Interviewer: The target is a YbjN domain-containing protein: MHPGRAAAPSRRPVSRPRKSDSGLSEEDGERDDGAPIEALEAYFEARGWACERSGEGEIIASAPGSWAQYELRGVWRPDDQVLQFLAFPDIKVAADKRGPIYEAVGLINEQLWIGHFEMWSGSGLIVFRHAVLIDNGEGEGLTLEQAEAIAEAALEECERFYPVFQFVLWGGKTPAEAISAALIDTHGEA

The starting minibinder is: NLKELQRKLRTLQILIKFVEGFLKDAIEDGDEDSARPLAKRLKFKYAREKELKKMIAEEKAREAQ

Folding the sequences together gives this model.
């Protein structure tokens, strides 16, 4: 029970959904099938990040990080009850440099609690991806707090591992060396 | 806090050097398609560097109080 710094920023007030909403006849409106995207949008707006919805199934946002401008993407497919959350840390790997990156991805993913990094073979883009099953039966689907948790986890991993990818690509480090250096820079742990 | 900011600054400065080298090579090779996005990325990182230096100075001033 020992404290880190409890960085509990003040919560933003959020209007609660109504249970007595009067749905006339349209079942798509009954539970807000766009709700996971709406929750993400609310969170992105609360952070002041520019974002744009594409219908009810997709949202794209831009978040500035310590190293680069990150693109965030939420893709909601209600028929599958899956939200895919993607973060692109602005790294594209040339075809002749992909071998060490595949090794780095594998080793990095051992360090992750949720989600994973991957490299798309067609483009060379590095992507963090996390898929979430969302039960929207009796509940509200994705809450603002859950949207925050998903987005912030993706951003934290991009922040932590962006330098690792670049050091493997350009810094003369093996994947193991680059990851070890990154873990050492993470201050102690008790 | 201060140590974490200083670590981020050191890391960012190394990343800046990578991009500066790539940009120099692209310019020497006349490769405008590579140079343009590298210059844009470098400008972003310079802005981050400036912000980190300011945060470090503010944190040093706070800890000296």
């Amino acid at each position: 029970m020992h404290p880190g710094r409890a960085a509990a920023p003040s919560r933003r007030p959020v209007s609660r959904p109504r249970k007595s909403d009067s749905g006339l006849s349209e079942e798509d409106g009954e539970r807000d099938d766009g709700a996971p995207i709406e929750a993400l949008e609310a969170y992105f707006e609360a952070r002041g990040w520019a974002c744009e919805r594409s219908g009810e199934g997709e949202i794209i946002a831009s978040a500035p990080g310590s190293w680069a401008q990150y693109e965030l993407r939420g893709v909601w497919r209600p028929d599958d009850q899956v939200l895919q959350f993607l973060a692109f840390p602005d790294i594209k790997v040339a075809a002749d440099k992909r071998g060490p990156i595949y090794e780095a991805v594998g080793l990095i993913n051992e360090q992750l609690w949720i989600g994973h990094f991957e490299m798309w073979s067609g483009s060379g883009l590095i992507v963090f991806r996390h898929a979430v099953l969302i039960d929207n039966g009796e509940g509200e689907g994705l809450t603002l707090e859950q949207a925050e948790a998903i987005a912030e986890a993706a951003l934290e991993e991009c922040e932590r591992f962006y330098p690792v990818f670049q050091f493997v690509l350009w810094g003369g480090k093996t994947p193991a060396e680059a990851i070890s250096a990154a873990l050492i820079d993470t201050h102690g742990e008790a | 806090n201060l140590k974490e900011l200083q670590r981020k600054l050191r890391t960012l400065q190394i990343l800046i050097k990578f991009v500066e080298g790539f940009l120099k090579d692209a310019i020497e090779d006349g490769d405008e398609d590579s140079a343009r996005p590298l210059a844009k990325r470098l400008k972003f990182k310079y802005a981050r560097e400036k912000e980190l230096k300011k945060m470090i100075a503010e944190e040093k001033a706070r800890e000296a109080q």

Where do they meet?

Designer: Binder helix 1 lies against the target's Trp67 and a helical face bearing Tyr162, Phe167 and Trp170. Helix 2 meets the target loops around Trp67 and Asp90. Residues numbered 48 or lower here are the binder's, and the rest are the target's. Every structure and effect on binding comes from computation, not experiment.

Interviewer: What happens with lysine in place of Phe18 and arginine in place of Phe44?

Designer: A large predicted loss. Phe18 covers Phe167, Trp170 and Gly171, while Phe44 rests on Trp67, Ala68 and Gln69. The variant cannot be placed reliably, perhaps because both helices trade a contacting ring for a charge.

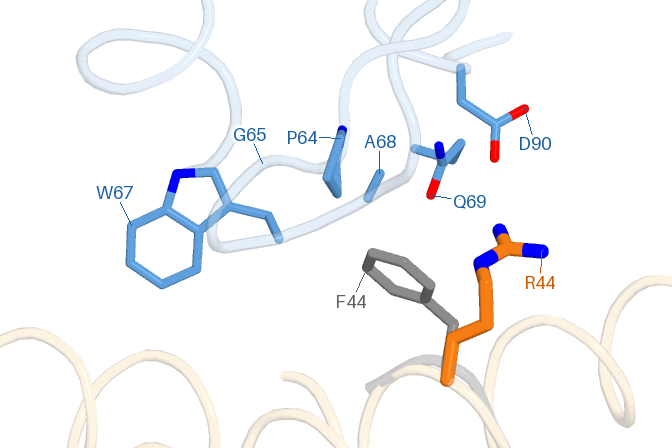
Arginine (orange) in place of Phe44 (gray), overlaid on the earlier pose near target Trp67 and Gln69 (blue). Dashes in these pictures mark polar contacts in a single prediction; the discussion ignores those that don't recur across predictions.

Interviewer: And histidine in place of Arg7, with isoleucine in place of Phe44?

Designer: This is expected to hurt badly. Arg7 only grazes Asp185, so I suspect isoleucine cannot replace the flat ring against the Trp67 loop, but there is no trustworthy pose to check.

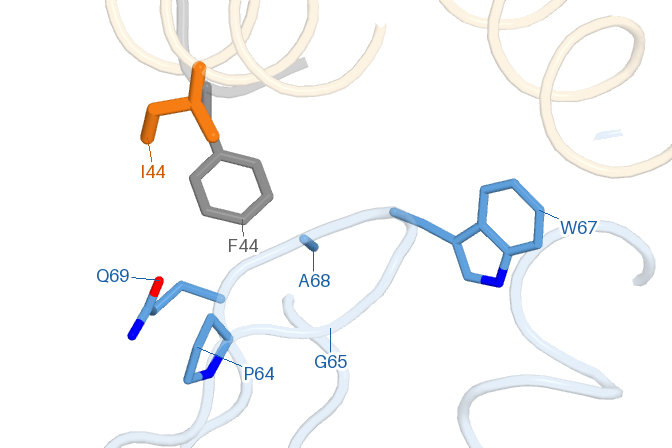
Isoleucine in place of Phe44, overlaid on the earlier pose near target Trp67 and Ala68.

Interviewer: What about isoleucine in place of Thr11 and arginine in place of Phe44?

Designer: That design is predicted to bind more weakly. Ile11 keeps threonine's contacts with Trp67 and Pro163, but Arg44 merely brushes Gln69, and Lys45 loses its hydrogen bond to Tyr162. The lost loop packing is the likelier cause.

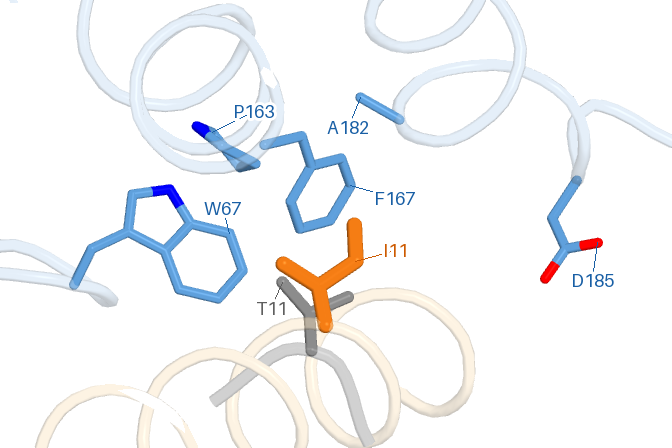
Isoleucine in place of Thr11, with target Trp67 and Pro163.

Interviewer: Tyrosine in place of both Pro37 and Phe44?

Designer: A predicted gain, and this becomes the parent sequence, the base for further edits. Tyr44 keeps the ring's packing and adds hydrogen bonds to the Gly65 and Ala68 backbone, while Arg48 gains one to the Ser66 backbone. These may matter more than Tyr37, which just reaches Asp90 where proline has no lasting contact.

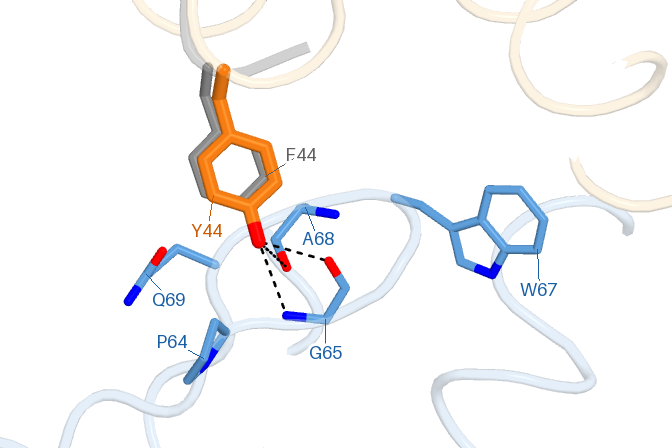
Tyrosine in place of Phe44, with target Gly65, Trp67 and Ala68.

Interviewer: How about glutamine in place of Lys8 and tyrosine in place of Phe22?

Designer: They are predicted to destabilize the complex greatly. Gln8 stays against Trp67 but loses lysine's hydrogen bond to Ser66. Tyr22 keeps the Trp170 contact and adds a hydrogen bond there, so the contacts hardly explain so large a loss.

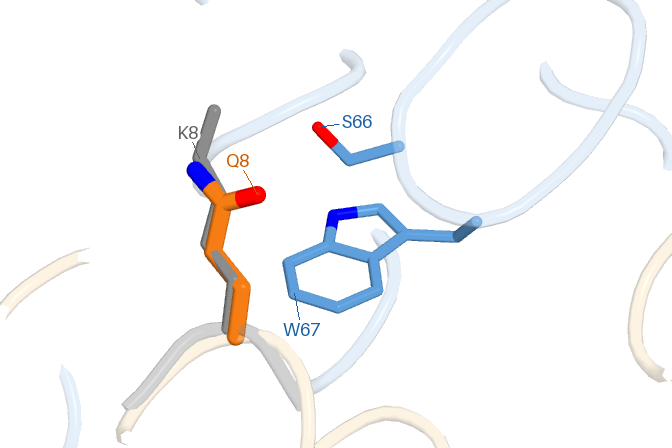
Glutamine in place of Lys8 near target Ser66 and Trp67, with the old binder overlaid on the new pose.

Interviewer: Arginine in place of Lys40, with glutamine in place of Arg41?

Designer: The pair is expected to help, and both edits carry forward. The salt bridge to Asp90 moves from position 41 to the previously unengaged position 40. Gln41 hydrogen-bonds to Tyr162 and to Asp90's side chain and backbone, so the two seem to divide the work usefully. Tyr37 also bonds to that backbone, Leu38 meets Trp170, and Lys45 settles against Tyr162.

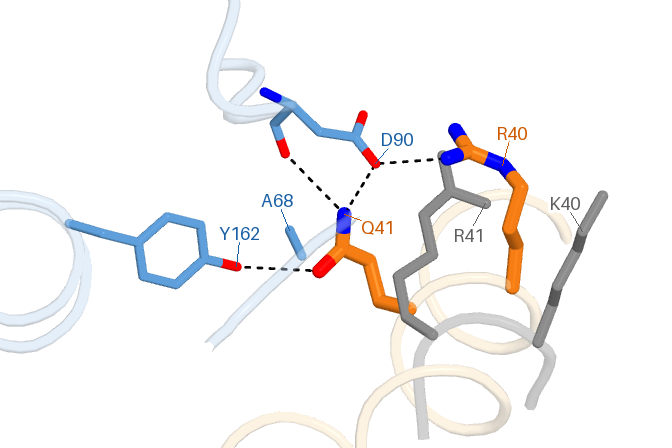
Arginine in place of Lys40 and glutamine in place of Arg41, with target Asp90 and Tyr162.

Interviewer: What do arginine in place of Ile14 and isoleucine in place of Leu38 do?

Designer: They are predicted to be harmful. Arg14 still touches Phe167 but brings a positive charge near Lys173, and Ile38 loses leucine's contact with Trp170. Repulsion and lost packing could both contribute.

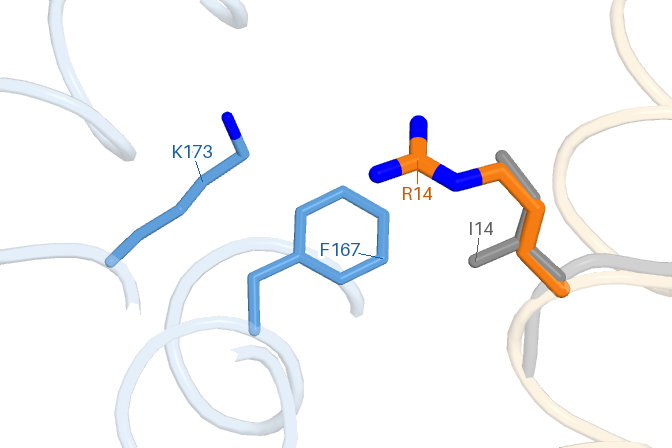
Arginine in place of Ile14, with target Phe167 and Lys173.

Interviewer: And arginine in place of both Lys8 and Lys45?

Designer: A large predicted loss. Arg45 keeps lysine's contacts and adds a hydrogen bond to Gln166, but Arg8 only skims Ser66 and Trp67, and Gln41 loses a bond to Asp90. Both replacements of Lys8 give up the Ser66 hydrogen bond, suggesting that it matters.

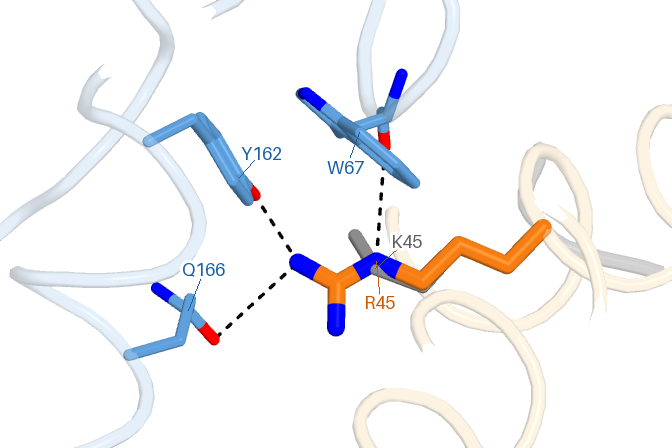
Arginine in place of Lys45, with target Trp67, Tyr162 and Gln166.

Interviewer: Arginine in place of both Phe18 and Lys45?

Designer: This design is predicted to bind far more weakly, and no dependable pose emerges. A charged side chain probably suits the Phe167 and Trp170 patch poorly, though the edit beside Tyr162 may share the blame.

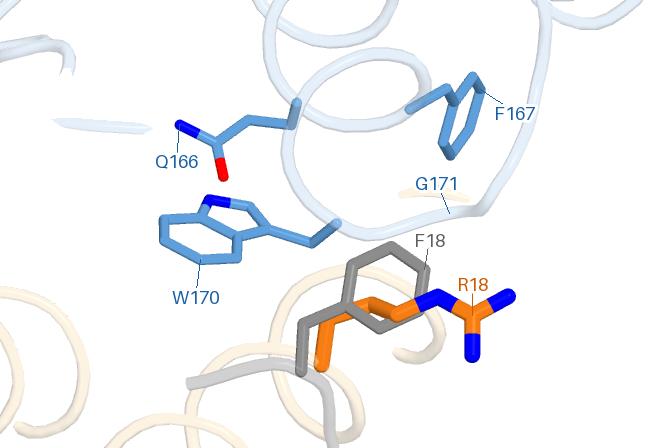
Arginine in place of Phe18, with target Phe167 and Trp170.

Interviewer: What about phenylalanine in place of Leu15 and tyrosine in place of Phe18?

Designer: They are predicted to be harmless, but the parent sequence stays. Tyr18 preserves the ring's contacts, and Phe15 adds Pro163 and Phe167 to leucine's Trp67, Tyr162 and Gln166. Lost packing of Thr11 on Pro163 and Lys45 on Tyr162 may offset that.

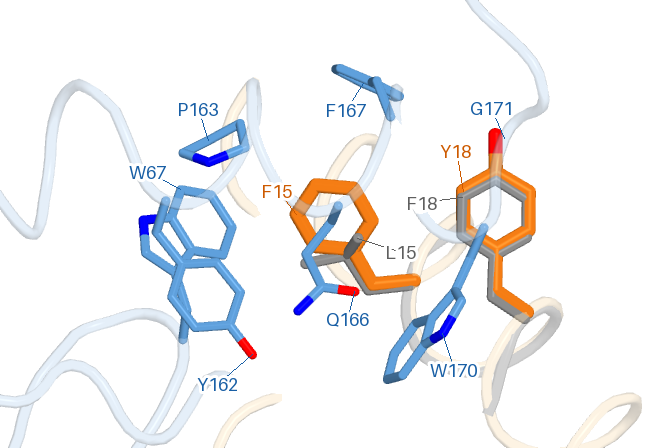
Phenylalanine in place of Leu15 and tyrosine in place of Phe18, with target Trp67, Phe167 and Trp170.

Interviewer: Lysine in place of Arg7, and methionine in place of Leu38?

Designer: Predicted binding is about the same, and neither is kept. Lys7 exchanges arginine's salt bridge to Glu189 for a hydrogen bond to the Ile184 backbone and contact with Asp185. Methionine, like leucine, reaches Trp170.

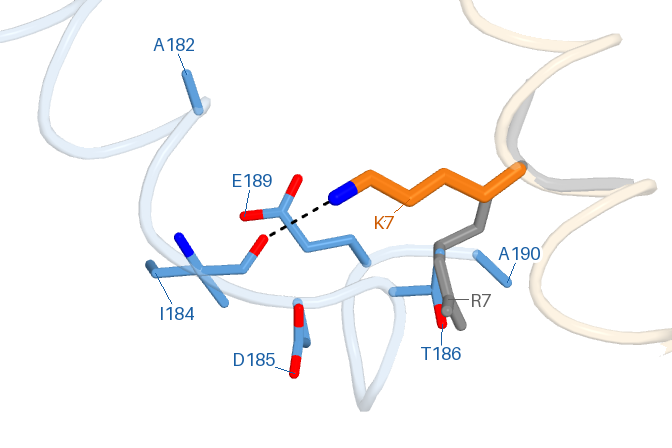
Lysine in place of Arg7, with target Ile184, Asp185 and Glu189.

Interviewer: How do arginine in place of Tyr44 and glutamine in place of Arg48 fare?

Designer: They are expected to hurt severely. Tyr44 and Arg48 both pack against the Trp67 loop and bond to its backbone. Replacing them plausibly releases that grip, although the variant's pose is too uncertain to read.

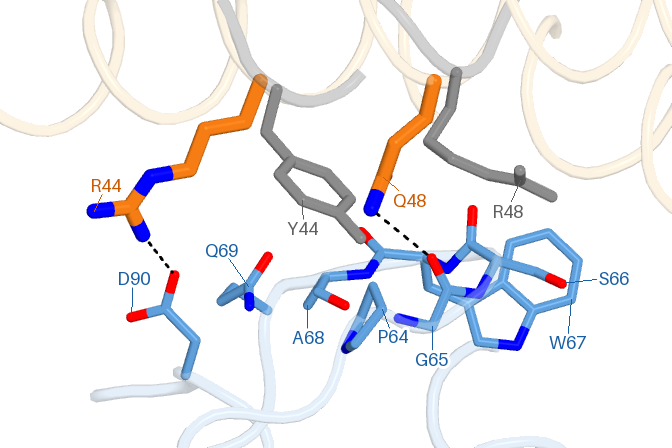
Arginine in place of Tyr44 and glutamine in place of Arg48, with target Ser66, Trp67 and Ala68.

Interviewer: Asparagine in place of Arg7, with methionine in place of Thr11?

Designer: The predicted effect is neutral, so the parent sequence stands. Asn7 gives up the Glu189 salt bridge, while Met11 extends beyond Trp67 and Pro163 to Phe167 and Asp185. Either the changes cancel or neither matters much.

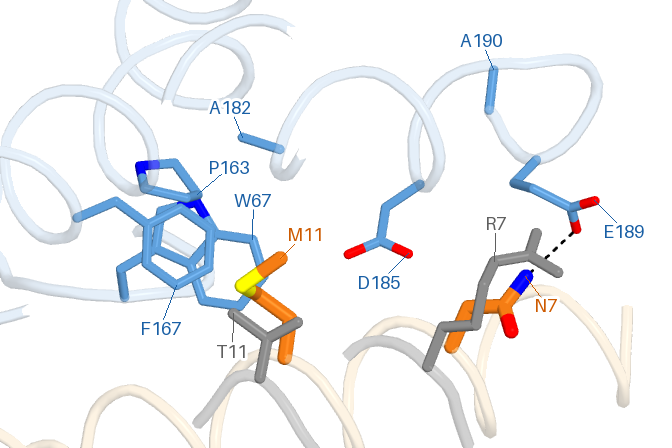
Methionine in place of Thr11 and asparagine in place of Arg7, with target Trp67, Phe167 and Glu189.

Interviewer: And lysine in place of Phe18, with histidine in place of Gln41?

Designer: A predicted loss. Of the ring's partners, Lys18 retains only Trp170, which Leu38 no longer touches. His41 still bonds to Asp90 but not Tyr162, so either edit could be responsible.

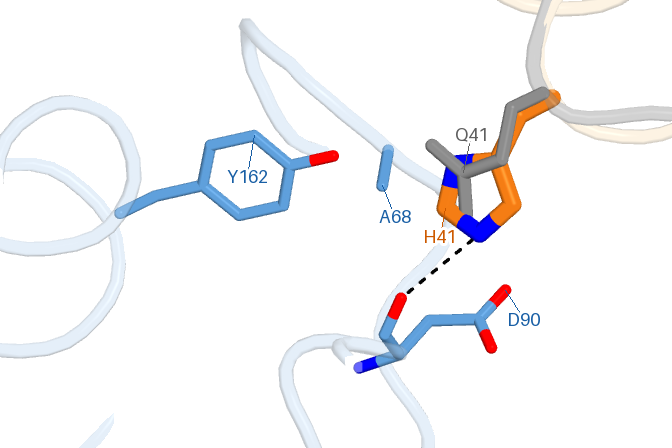
Histidine in place of Gln41, with target Asp90 and Tyr162.

Interviewer: What about isoleucine in place of Thr11 and glutamate in place of Phe22?

Designer: Together they are predicted to stabilize the complex, and both enter the parent sequence. Ile11 still meets Trp67 and Pro163, and Glu22 still meets Trp170, while Phe18 gains packing against Gln166 and Tyr37 against Asp90. Isoleucine may suit its nonpolar neighbors better than threonine, but its effect is not isolated.

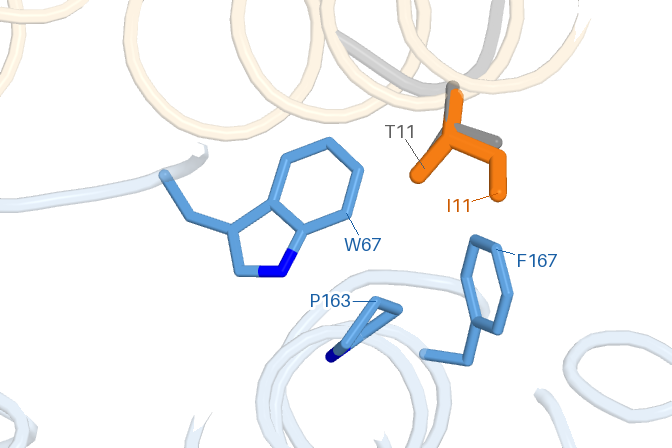
Isoleucine in place of Thr11, with target Trp67, Pro163 and Phe167.

Interviewer: Tryptophan in place of Arg7, and histidine in place of Leu15?

Designer: These are predicted to be very harmful. Trp7 lies against Trp67 and Asp185, where arginine only grazes Asp185. His15 keeps leucine's partners and adds Pro163, though Lys45 loses its packing against Tyr162. The contacts explain little, but burying a polar ring at 15 may be costly.

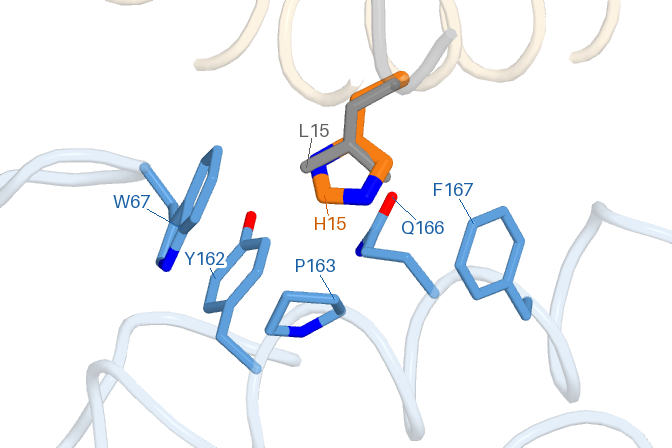
Histidine in place of Leu15, with target Trp67, Tyr162 and Pro163.

Interviewer: How about lysine in place of both Phe18 and Arg48?

Designer: The design is predicted to bind more weakly. Lys18 again holds only Trp170, and Lys48 loses arginine's bond to the Ser66 backbone. New Trp170 contacts from Leu15, Val19 and Glu22 apparently fail to compensate.

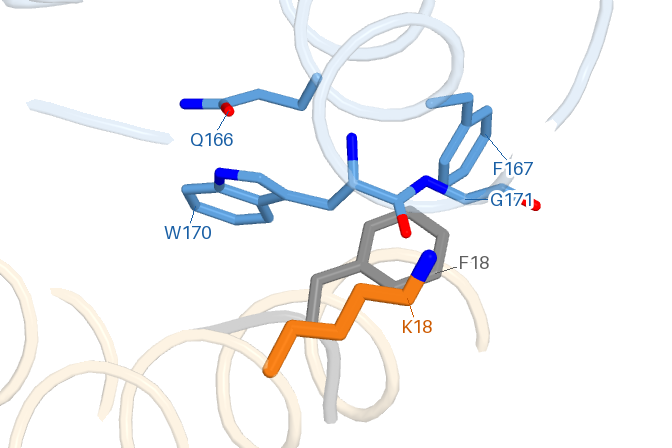
Lysine in place of Phe18, with target Phe167 and Trp170.

Interviewer: Asparagine in place of Ile11, with histidine in place of Tyr37?

Designer: That is expected to hurt. Asn11 keeps Trp67 but loses Pro163. Tyr37 packs against Asp90 and Lys92 and bonds to their backbone, whereas histidine, probably too short, scarcely reaches Asp90. Leu38 also leaves Trp170, and Gln41 loses its Tyr162 bond.

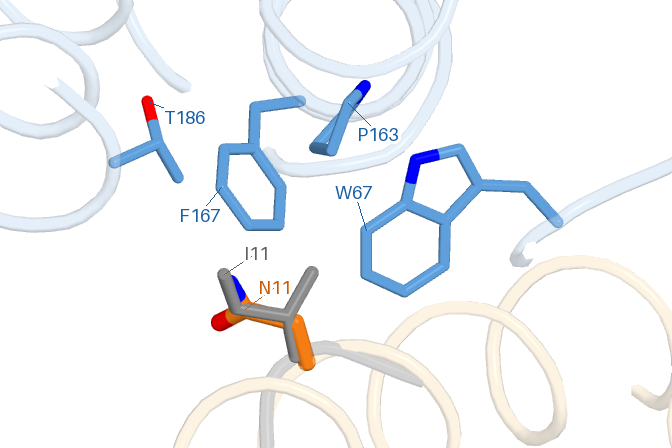
Asparagine in place of Ile11, with target Trp67 and Pro163.

Interviewer: Which design comes out best overall?

Designer: The one carrying Ile11, Glu22, Tyr37, Arg40, Gln41 and Tyr44. It has a confidently modelled interface and is predicted to bind far more tightly than the start: NLKELQRKLRILQILIKFVEGELKDAIEDGDEDSARYLARQLKYKYAREKELKKMIAEEKAREAQ

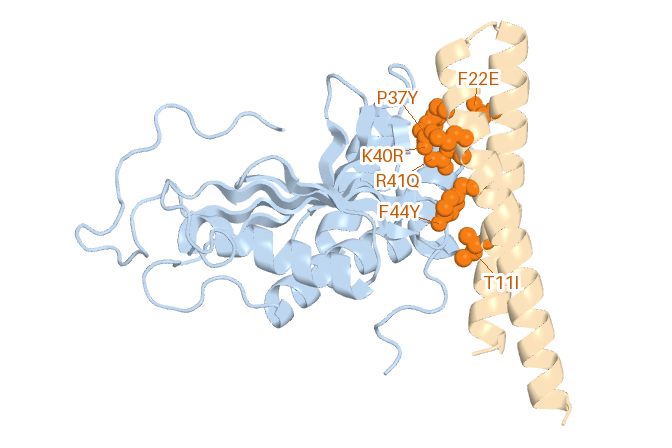
The final complex, with the target pale blue, the binder pale orange and side chains that differ from the start as orange spheres.

Interviewer: So what does this target want from a binder?

Designer: On helix 1, the predictions favor nonpolar side chains at 11, 14 and 15 along Trp67, Pro163 and Phe167, an aromatic ring at 18 over Phe167 and Trp170, and Lys8 bonding to Ser66. On helix 2, they favor Tyr44, Lys45 and Arg48 gripping the Trp67 loop's backbone, Tyr37, Arg40 and Gln41 around Asp90, and leucine or methionine at 38.

Because the edits come in pairs, these preferences are inferences. With that caution, the predictions argue against losing the ring at 18 or 44, replacing Lys8, burying a polar residue at 15, or putting a positive charge beside the target's Lys173.